An arginine set among lysines on a helix marks this site on the cytoplasmic domain of a cation efflux protein from Bacillota. Close by lie a hydrophobic patch and a neighboring helix that carries glutamate. The binder is an antibody Fv, numbered sequentially along VH and VL, and residues without a chain label belong to the target. Every structure and binding outcome here comes from prediction rather than experiment.

Target sequence: MDPIITDDEEVNRLKKMTEEIVTNIDQRFTIHDFRIVKGETHTNLIFDVVVPAELDVPATKLIHRIEKAIKAEDPNYYPVITVDKNYVSTCINETI

Starting design: VH: EVQLVESGGDLVKPGGSLKLSCAASGFTFSNFAMSWVRQTPDKRLEWVATIWSSGSRIYYPDSVKGRFTISRDNAKNTLYLQMSSLKSEDSAMYYCARVQSYLNDTSAYWGQGTLVTVSA VL: DIVMTQSPSSLTVTAGEKVTMSCTSSQSDNEYSDDDDDLTWYQQKPGQPPKVLIYWADNRYSGVPDRFTGSGSGTDFTLTISSVQAEDLAVYYCQNDHDNIITFGGGTKLELK

Predicted complex (target, then binder):
């Protein structure tokens, strides 16, 4: 229960970076359960993205878009993304 | 209705400076990345700058990097382009565009443009 | 930098004909096993700013007629108009996004005769 504590600043930095990327793609997107797993040569960024259910874009394309944006920050970052759809709309929506 | 209205285009001499503005309305400005794209007299389109919704990230092509500065004031719903060290090849119609980042950075809404002419 | 090459530079066709134009990038945008393409097609009518037609190579933007079809992957992309209408007279541009760098093609001008 100790090794991850030494990386708290790094986890927070990567979480904020990921939040900036995701909200720049669409302000309605949120991330959940963010964590990292460091390997010898790369770092996995593991998280869920919740998107509006009415978004007319396949999840695989959204994952690829987010992956490319994270890779543009550092090619050693390997995102592991689960996309969940939110069927309860928020009260504020932007037009697509 | 989304509206983008550019202003500040003018005739300037080489080496001069000019600041362009783009007034945005009909949408929540702070939710969107914004770009400047120019169209030269030969009708080529050239991307000039992108700024993320929060202003946290800014991107330029090498052709303008160091000479142009994109900025935004989210409280005033306004996008800016500060241009310096202007060259004749900077002569163009300058468009303000709203970027749809989830559509792979497609510029889905454009203004009518403001004309910049750089000549001696 | 990526260079986007469009061909032909101009086309003259009869209303109702099928039109095909191409866009070729100097590099593939699928560096990390991603073969979805960052290609957008725009239409620009005289005196107007460009308007988006197709995003992600083959997805029509809202309100775009289904006679417009995008296809292709990797470095080679095609825009097809299945039955050209008078309102389709325009210049068509492709756009790529690679590592936050945006590049446009030189355009294909469509004329009716």
């Amino acid at each position: 229960m100790d090794p991850i504590i030494t990386d708290d600043e790094e986890v927070n930095r990567l979480k904020k970076m990921t939040e900036e990327i995701v909200t720049n793609i669409d302000q309605r997107f949120t991330i959940h359960d963010f964590r990292i797993v460091k390997g010898e040569t790369h770092t996995n960024l593991i998280f869920d993205v919740v998107v509006p259910a009415e978004l007319d874009v396949p999840a695989t394309k959204l994952i690829h878009r987010i992956e490319k944006a994270i890779k543009a920050e550092d090619p050693n970052y390997y995102p592991v993304i689960t996309v969940d759809k939110n069927y309860v709309s928020t009260c504020i929506n932007e037009t697509i | 209705e989304v509206q983008l209205v550019e202003s500040g285009g003018d005739l300037v001499k080489p080496g001069g400076s000019l600041k362009l503005s783009c007034a945005a309305s009909g949408f929540t400005f702070s939710n969107f990345a914004m770009s400047w794209v120019r169209q030269t007299p030969d009708k080529r389109l050239e991307w000039v700058a992108t700024i993320w919704s929060s202003g946290s990230r800014i991107y330029y092509p090498d052709s303008v990097k160091g000479r142009f500065t994109i900025s935004r004031d989210n409280a005033k719903n306004t996008l800016y382009l500060q241009m310096s060290s202007l060259k004749s090849e900077d002569s163009a119609m300058y468009y303000c565009a709203r970027v749809q980042s989830y559509l792979n950075d497609t510029s889905a809404y454009w203004g009518q443009g403001t004309l910049v002419t750089v000549s001696a | 930098d990526i260079v986007m090459t469009q061909s032909p530079s101009s086309l003259t066709v009869t209303a109702g004909e099928k039109v095909t134009m191409s866009c070729t990038s100097s590099q593939s945008d699928n560096e990390y096993s991603d073969d979805d393409d960052d290609l957008t097609w725009y239409q620009q009518k005289p005196g107007q700013p460009p308007k988006v037609l197709i995003y992600w190579a083959d997805n029509r933007y809202s309100g775009v007629p289904d006679r417009f079809t995008g296809s292709g992957s990797g470095t080679d992309f095609t825009l097809t108009i299945s039955s050209v209408q008078a309102e389709d007279l325009a210049v068509y541009y492709c756009q790529n996004d690679h590592d936050n760098i945006i590049t446009f093609g030189g355009g294909t001008k469509l004329e009716l005769k």

In the starting design, VH Trp52 rests on Glu20, Ile21 and Asn24, while VL Trp56 covers Val57, Lys61 and Leu62. Aspartates from both chains pair with Lys61, Arg65 and Lys68. Each variant is compared with its parent, the best design so far.

The first variant changes VH serine 56 to threonine, serine 101 to aspartate and tyrosine 102 to leucine, and VL aspartate 36 to leucine. VH Ser56 grazes Glu20, and VL Asp36 has no steady partner. In CDR-H3, VH Ser101 hydrogen-bonds to Asn24 and Arg65, and VH Tyr102 packs against Ile25, Leu55 and Val57. When you put these mutations into the binder, predicted affinity holds. VH Thr56 bonds to Glu20 and VL Leu36 lies on His64 and Arg65, but VH Leu102 only brushes Ile25 and VH Asp101 approaches the similarly charged Asp26. Gains and losses may cancel.

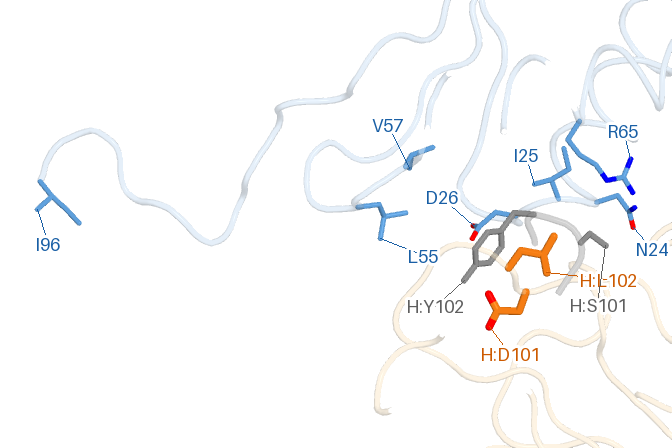
VH tyrosine 102 to leucine and serine 101 to aspartate near Ile25, Asp26 and Arg65, with old side chains gray, new ones orange and target residues blue. Each close-up shows one of several predicted models, with close polar atoms joined by dashes; some don't hold up in repeat predictions, and the text doesn't count them.

The next changes VH arginine 98 to tyrosine and tyrosine 102 to phenylalanine, and VL aspartate 29 to serine and aspartate 38 to leucine. VH Arg98 makes no lasting contact, VH Tyr102 covers the hydrophobic patch, and both CDR-L1 aspartates pair with Lys68. Predicted affinity stands level with the parent's. In a shifted pose, VH Phe102 keeps tyrosine's backbone bond to Ile25 and packs on Phe29 and Val57. VL Asp99 takes over Lys68, suggesting that this lysine accepts alternative partners.

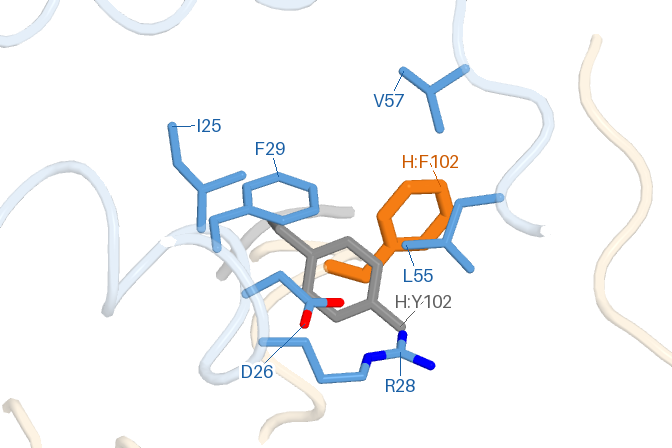
VH tyrosine 102 to phenylalanine near Ile25, Phe29 and Val57, with the parent superposed on the new pose.

VH phenylalanine 32 to tyrosine adds a hydroxyl to a CDR-H1 ring that has no steady target contact. Modeled binding comes out about equal to the parent's. The tyrosine also finds no partner, which probably explains the indifference.

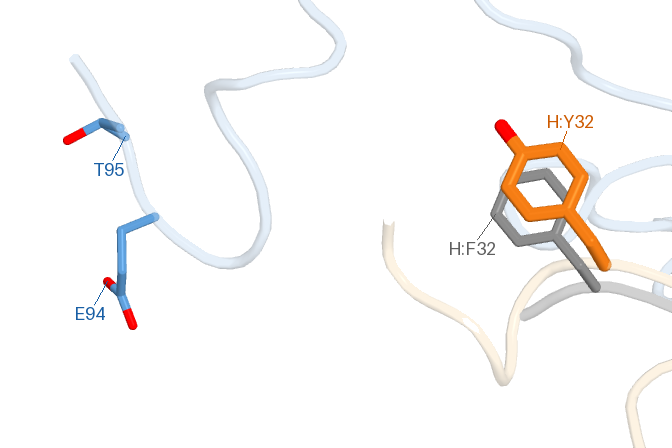
VH phenylalanine 32 to tyrosine, shown with Glu94 and Thr95.

Another variant combines VH phenylalanine 27 to tyrosine, tyrosine 102 to aspartate and aspartate 105 to asparagine with VL tyrosine 32 to phenylalanine. VH Phe27 is uninvolved, VH Tyr102 sits on the patch, VH Asp105 pairs with Arg65, and VL Tyr32 lies against Lys71. The model reports severely impaired binding and finds no reliable placement. An acid beside the hydrophobic patch and a lost salt bridge are plausible causes, though neither is isolated.

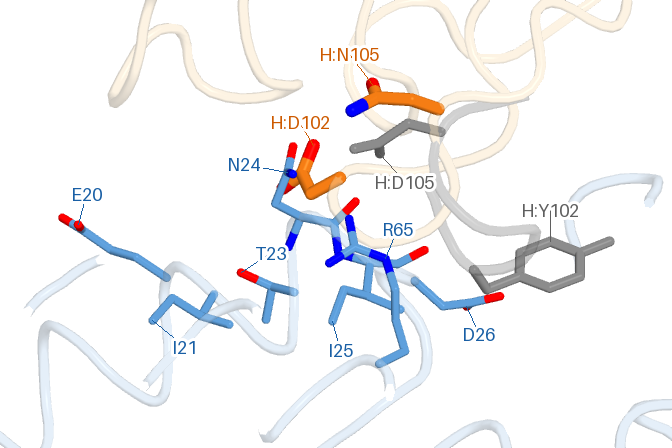
VH tyrosine 102 to aspartate and aspartate 105 to asparagine, superposed on the parent's pose near Ile25, Asp26 and Arg65.

Now VH glutamine 100 to valine and tyrosine 102 to arginine accompany VL tyrosine 32 to arginine and aspartate 58 to asparagine. VH Gln100 has no regular partner, the tyrosines touch the patch and Lys71 respectively, and VL Asp58, in CDR-L2, pairs with Lys61. Modeling suggests that the binder retains its affinity. The pose moves, the new side chains make only glancing contacts, and VL Arg32 comes near the positive Lys68. Fresh contacts from VH Phe32 to Gln27, VH Ser54 to Glu20 and VH Leu103 to Leu55 may compensate.

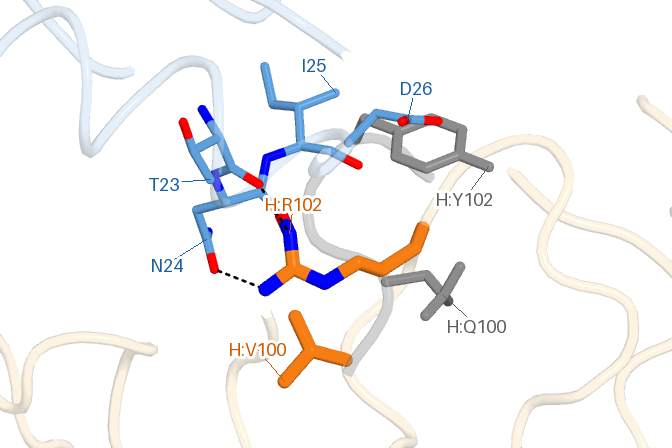
VH tyrosine 102 to arginine and glutamine 100 to valine near Asn24, Ile25 and Asp26, with the parent superposed on the new pose.

The following variant changes VH serine 53 to glutamine, glutamine 100 to phenylalanine and leucine 103 to serine, and VL aspartate 97 to glutamate. VH Ser53 in CDR-H2 skims Asn24, VH Leu103 skims Val57, VL Asp97 in CDR-L3 skims Lys68, and VH Gln100 is unengaged. The binder is predicted to hold the target more firmly. In a new pose, VH Gln53 hydrogen-bonds to Thr23 and the Glu20 backbone, VH Ser103 bonds to Asp26, and VL Glu97 forms a salt bridge with Arg65. VH Phe100 merely grazes Asn24. The longer glutamine and glutamate may reach partners their predecessors cannot, but the credit belongs to the whole set, which becomes the parent.

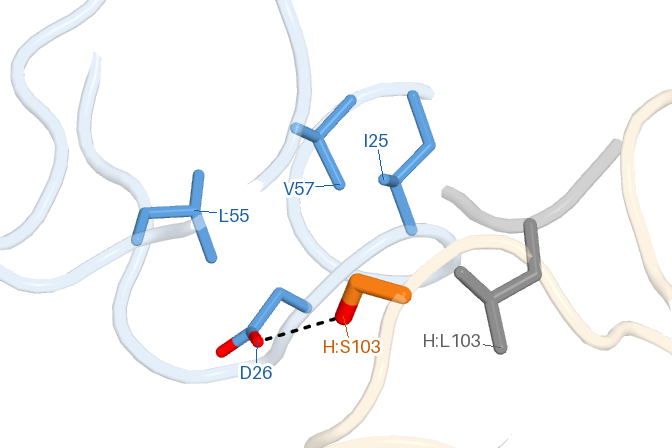
VH leucine 103 to serine near Asp26, Leu55 and Val57, with the earlier design superposed on the new pose.

VL histidine 98 to aspartate places an acid at a CDR-L3 position without steady contacts. When you introduce it, predicted affinity falls. The aspartate does pair with Lys68, while VL Trp56 trades Val57 for Pro58. These contacts do not clearly explain the decline, but they show that an added salt bridge need not help.

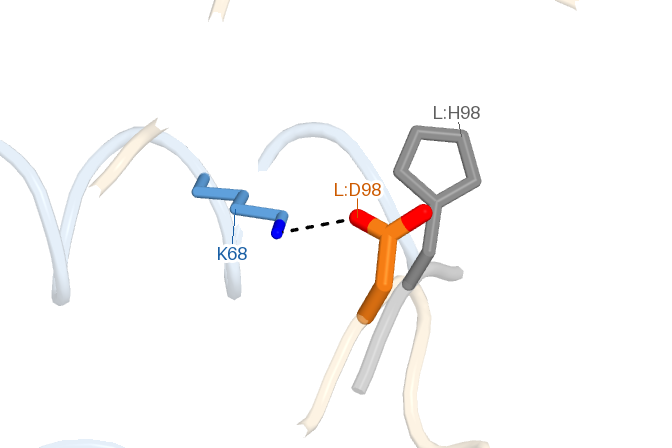
VL histidine 98 to aspartate beside Lys68.

Next come VH tyrosine 59 to lysine and phenylalanine 100 to leucine, with VL aspartate 38 to glutamine and tryptophan 56 to tyrosine. In the parent, VH Tyr59 bonds to Glu73, VH Phe100 grazes Asn24, VL Asp38 pairs with Arg65, and VL Trp56 spans Ile25, Val57, Lys61, Leu62 and Arg65. Computed affinity stands below the parent's. VH Leu100 gains a backbone bond to Asn24, but the Glu73 bond and the salt bridge disappear, and VL Tyr56 packs only on Arg65. VH Trp52 also loses its packing. Reduced aromatic coverage is a likely contributor.

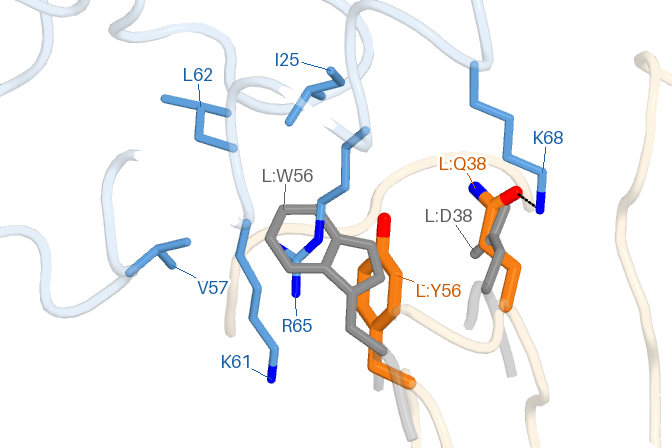
VL tryptophan 56 to tyrosine and aspartate 38 to glutamine near Val57, Leu62, Arg65 and Lys68.

VH tryptophan 52 to lysine replaces the CDR-H2 ring that lies across Glu20, Ile21 and Glu73. Predicted binding comes out far weaker than the parent's. Despite the nearby acids, the lysine finds no stable partner, and VH Gln53 loses its bond to Thr23. This surface apparently needs a broad, flat side chain more than a complementary charge.

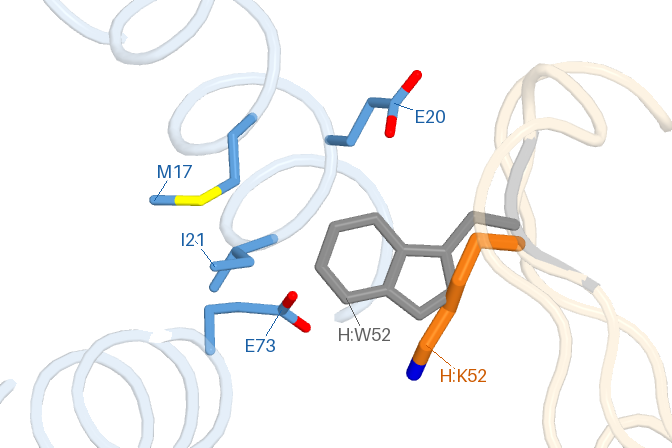
VH tryptophan 52 to lysine near Glu20, Ile21 and Glu73.

VL aspartate 99 to lysine reverses a CDR-L3 charge in light contact with Ala72. The model reports essentially unaltered binding. Lysine touches Ala72 just as lightly, so charge seems to matter little at this peripheral position, and the parent is kept.

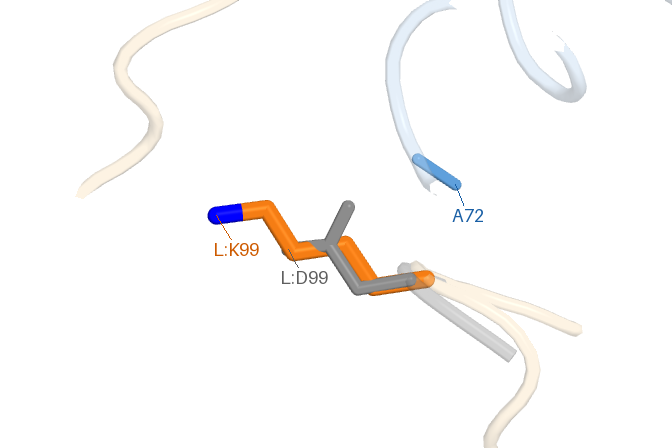
VL aspartate 99 to lysine beside Ala72.

VH serine 103 to leucine restores the original residue where serine bonds to Asp26. Modeling suggests that affinity is retained. Leucine packs against Asp26 and Leu55, apparently a fair exchange for the hydrogen bond. Serine stays, although it is probably not essential to the earlier gain.

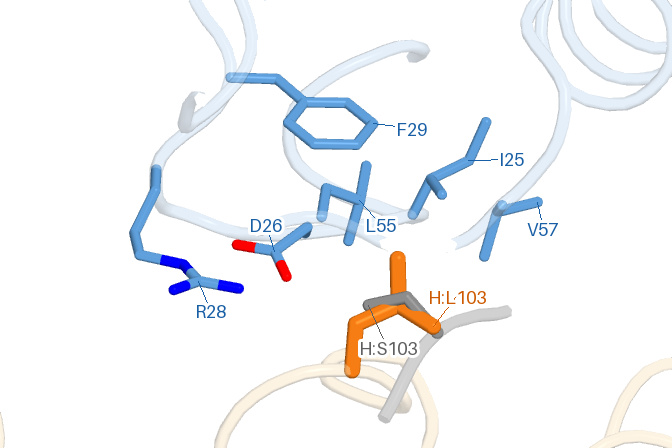
VH serine 103 to leucine near Asp26 and Leu55.

VH tyrosine 102 to leucine is now made alone, in a parent whose tyrosine packs only on Ile25. The binder is predicted to grip the target more firmly. Leucine packs on Ile25 and Asp26 and forms a backbone-to-backbone bond with Ile25, while VH Ser103 gains a backbone bond to Asp26. The smaller side chain may let CDR-H3 settle closer. The same mutation brought no net gain in the first variant, so its value seems to depend on pose and neighbors. This variant becomes the parent.

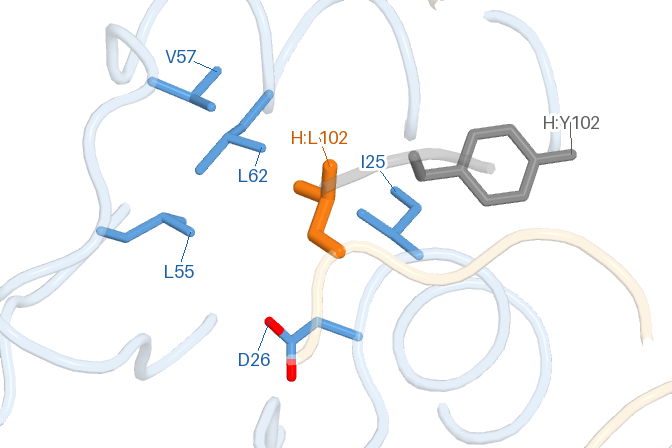
VH tyrosine 102 to leucine near Ile25 and Asp26, with the earlier design superposed on the new pose.

VH serine 101 to alanine then joins VL aspartate 38 to threonine, tryptophan 56 to valine and aspartate 58 to serine. VH Ser101 brushes the stretch from Asn24 to Gln27, VL Asp38 brushes Arg65 and Lys68, VL Trp56 covers the patch, and VL Asp58 pairs with Lys61. When you make these mutations, predicted affinity falls sharply. Of the new residues, only VL Thr38 keeps a steady contact, on Arg65. Valine is probably too small to replace the indole, although the lost Lys61 salt bridge and loosened hold on Asp26 may share the blame.

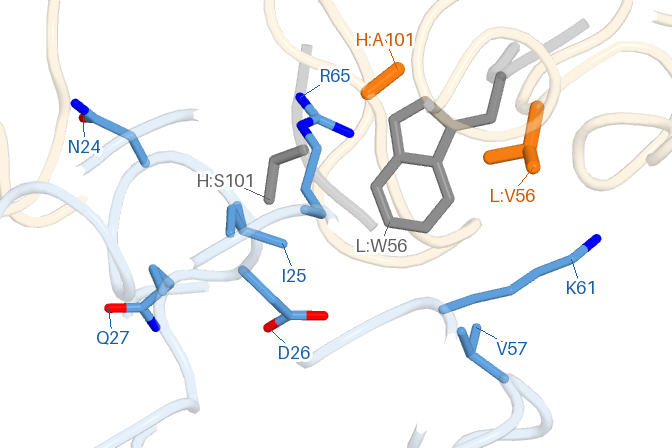
VL tryptophan 56 to valine and VH serine 101 to alanine near Ile25, Val57, Lys61 and Arg65.

VH tryptophan 52 to lysine returns in the current parent, where the ring still rests on Glu20, Ile21 and Glu73. Predicted affinity stands far below the parent's, and no trustworthy pose emerges. The altered CDR-H3 evidently cannot make up for the missing ring.

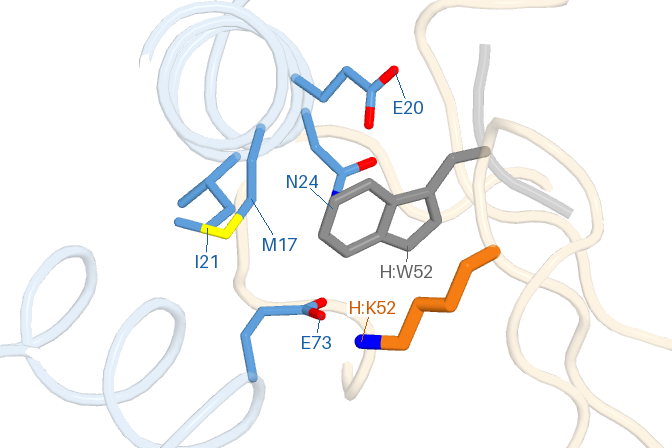
VH tryptophan 52 to lysine among Met17, Glu20, Ile21, Asn24 and Glu73.

VH alanine 33 to threonine enlarges a CDR-H1 residue that just reaches Asn24. Modeled binding comes out weaker than the parent's. Threonine bonds to Asn24, but VH Trp52 leaves Glu73 and VH Gln53 leaves Glu20. The added bulk may displace better contacts than it supplies.

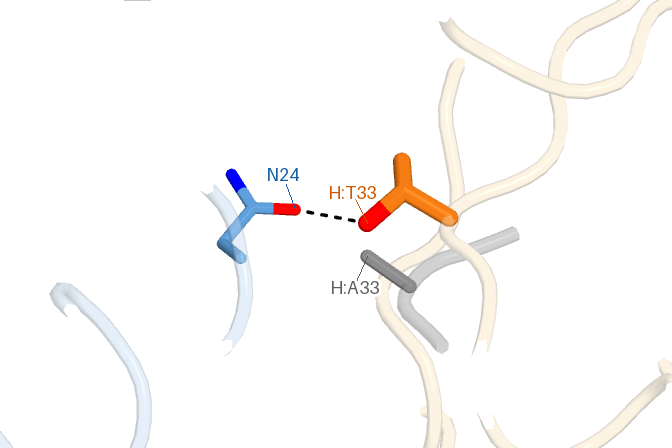
VH alanine 33 to threonine beside Asn24.

A further variant changes VH asparagine 104 to glycine and aspartate 105 to serine, and VL aspartate 35 to leucine and aspartate 36 to serine. The VH pair lightly touches Arg28 and Gln27, VL Asp35 grazes Lys61 and His64, and VL Asp36 packs on His64 and bonds through its backbone to Lys68. The model reports impaired binding. The pose shifts, VH Gly104 just reaches Arg65, and the other new residues have no steady partners. Stripping negative charge from beside a basic helix may be responsible.

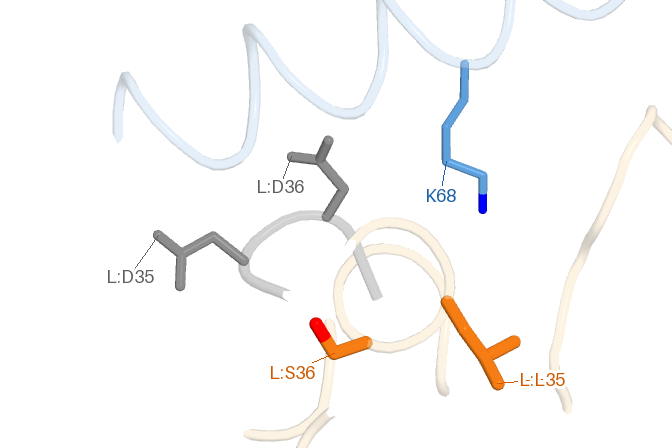
VL aspartate 36 to serine and aspartate 35 to leucine, shown with Lys68 and with the parent superposed on the new pose.

Another changes VH tyrosine 59 to tryptophan, serine 101 to glycine and serine 103 to threonine, and VL aspartate 58 to asparagine. VH Tyr59 bonds to Glu73, VH Ser101 skims Asn24 through Gln27, VH Ser103 bonds to Asp26, and VL Asp58 pairs with Lys61. Modeling suggests a large loss of affinity. VH Thr103 and VL Asn58 still hydrogen-bond to the same partners, and VH Gly101 grazes Ile25 and Arg65. However, VH Trp59 loses Glu73, as does VH Trp52. Since an earlier variant tolerated VL Asn58, disruption around Glu73 is the likelier cause, though glycine may also loosen CDR-H3.

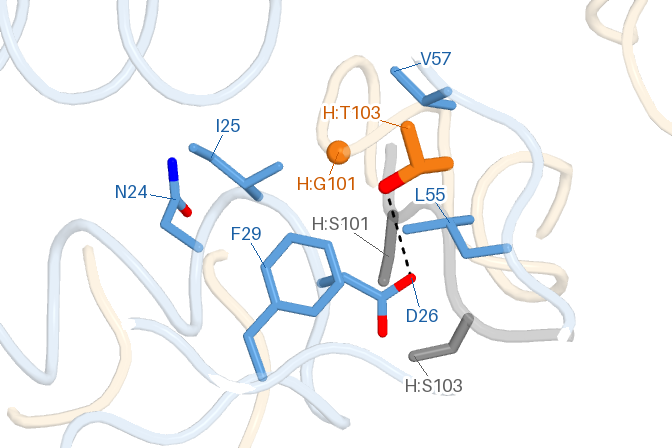
VH serine 103 to threonine and serine 101 to glycine near Asn24, Ile25 and Asp26.

The best design therefore carries VH serine 53 to glutamine, glutamine 100 to phenylalanine, tyrosine 102 to leucine and leucine 103 to serine, together with VL aspartate 97 to glutamate. Its predicted binding is far better than that of the starting design, with moderate confidence in the modeled interface.

Final design: VH: EVQLVESGGDLVKPGGSLKLSCAASGFTFSNFAMSWVRQTPDKRLEWVATIWQSGSRIYYPDSVKGRFTISRDNAKNTLYLQMSSLKSEDSAMYYCARVFSLSNDTSAYWGQGTLVTVSA VL: DIVMTQSPSSLTVTAGEKVTMSCTSSQSDNEYSDDDDDLTWYQQKPGQPPKVLIYWADNRYSGVPDRFTGSGSGTDFTLTISSVQAEDLAVYYCQNEHDNIITFGGGTKLELK

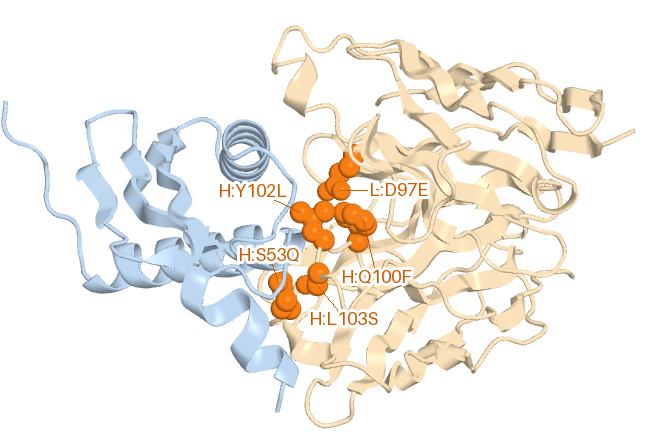
The final complex, with the target pale blue, the binder pale orange and side chains that differ from the start as orange spheres.

The predictions favor a large aromatic anchor on each chain: VH Trp52 over Glu20, Ile21 and Glu73, and VL Trp56 over Ile25, Val57 and Leu62. The first is supported by single mutations, the second only by combined ones. Around VH Trp52, they favor hydrogen-bonding side chains, with VH Gln53, Ser54 and Ser56 facing Glu20 and VH Tyr59 facing Glu73. In the final pose, leucine at VH 102 suits Ile25 and Asp26, while VH 103 accepts serine or leucine. The basic helix from Lys61 to Lys68 appears to suit acidic VL loops, although individual salt bridges can be exchanged.

The predictions argue against lysine in place of VH Trp52, extra bulk at VH 33 and an added acid at VL 98. Less certainly, they disfavor shrinking VL Trp56, replacing VH Tyr59, putting aspartate at VH 102 or removing several interface aspartates at once. A new polar contact seems worth having only when the existing packing survives it.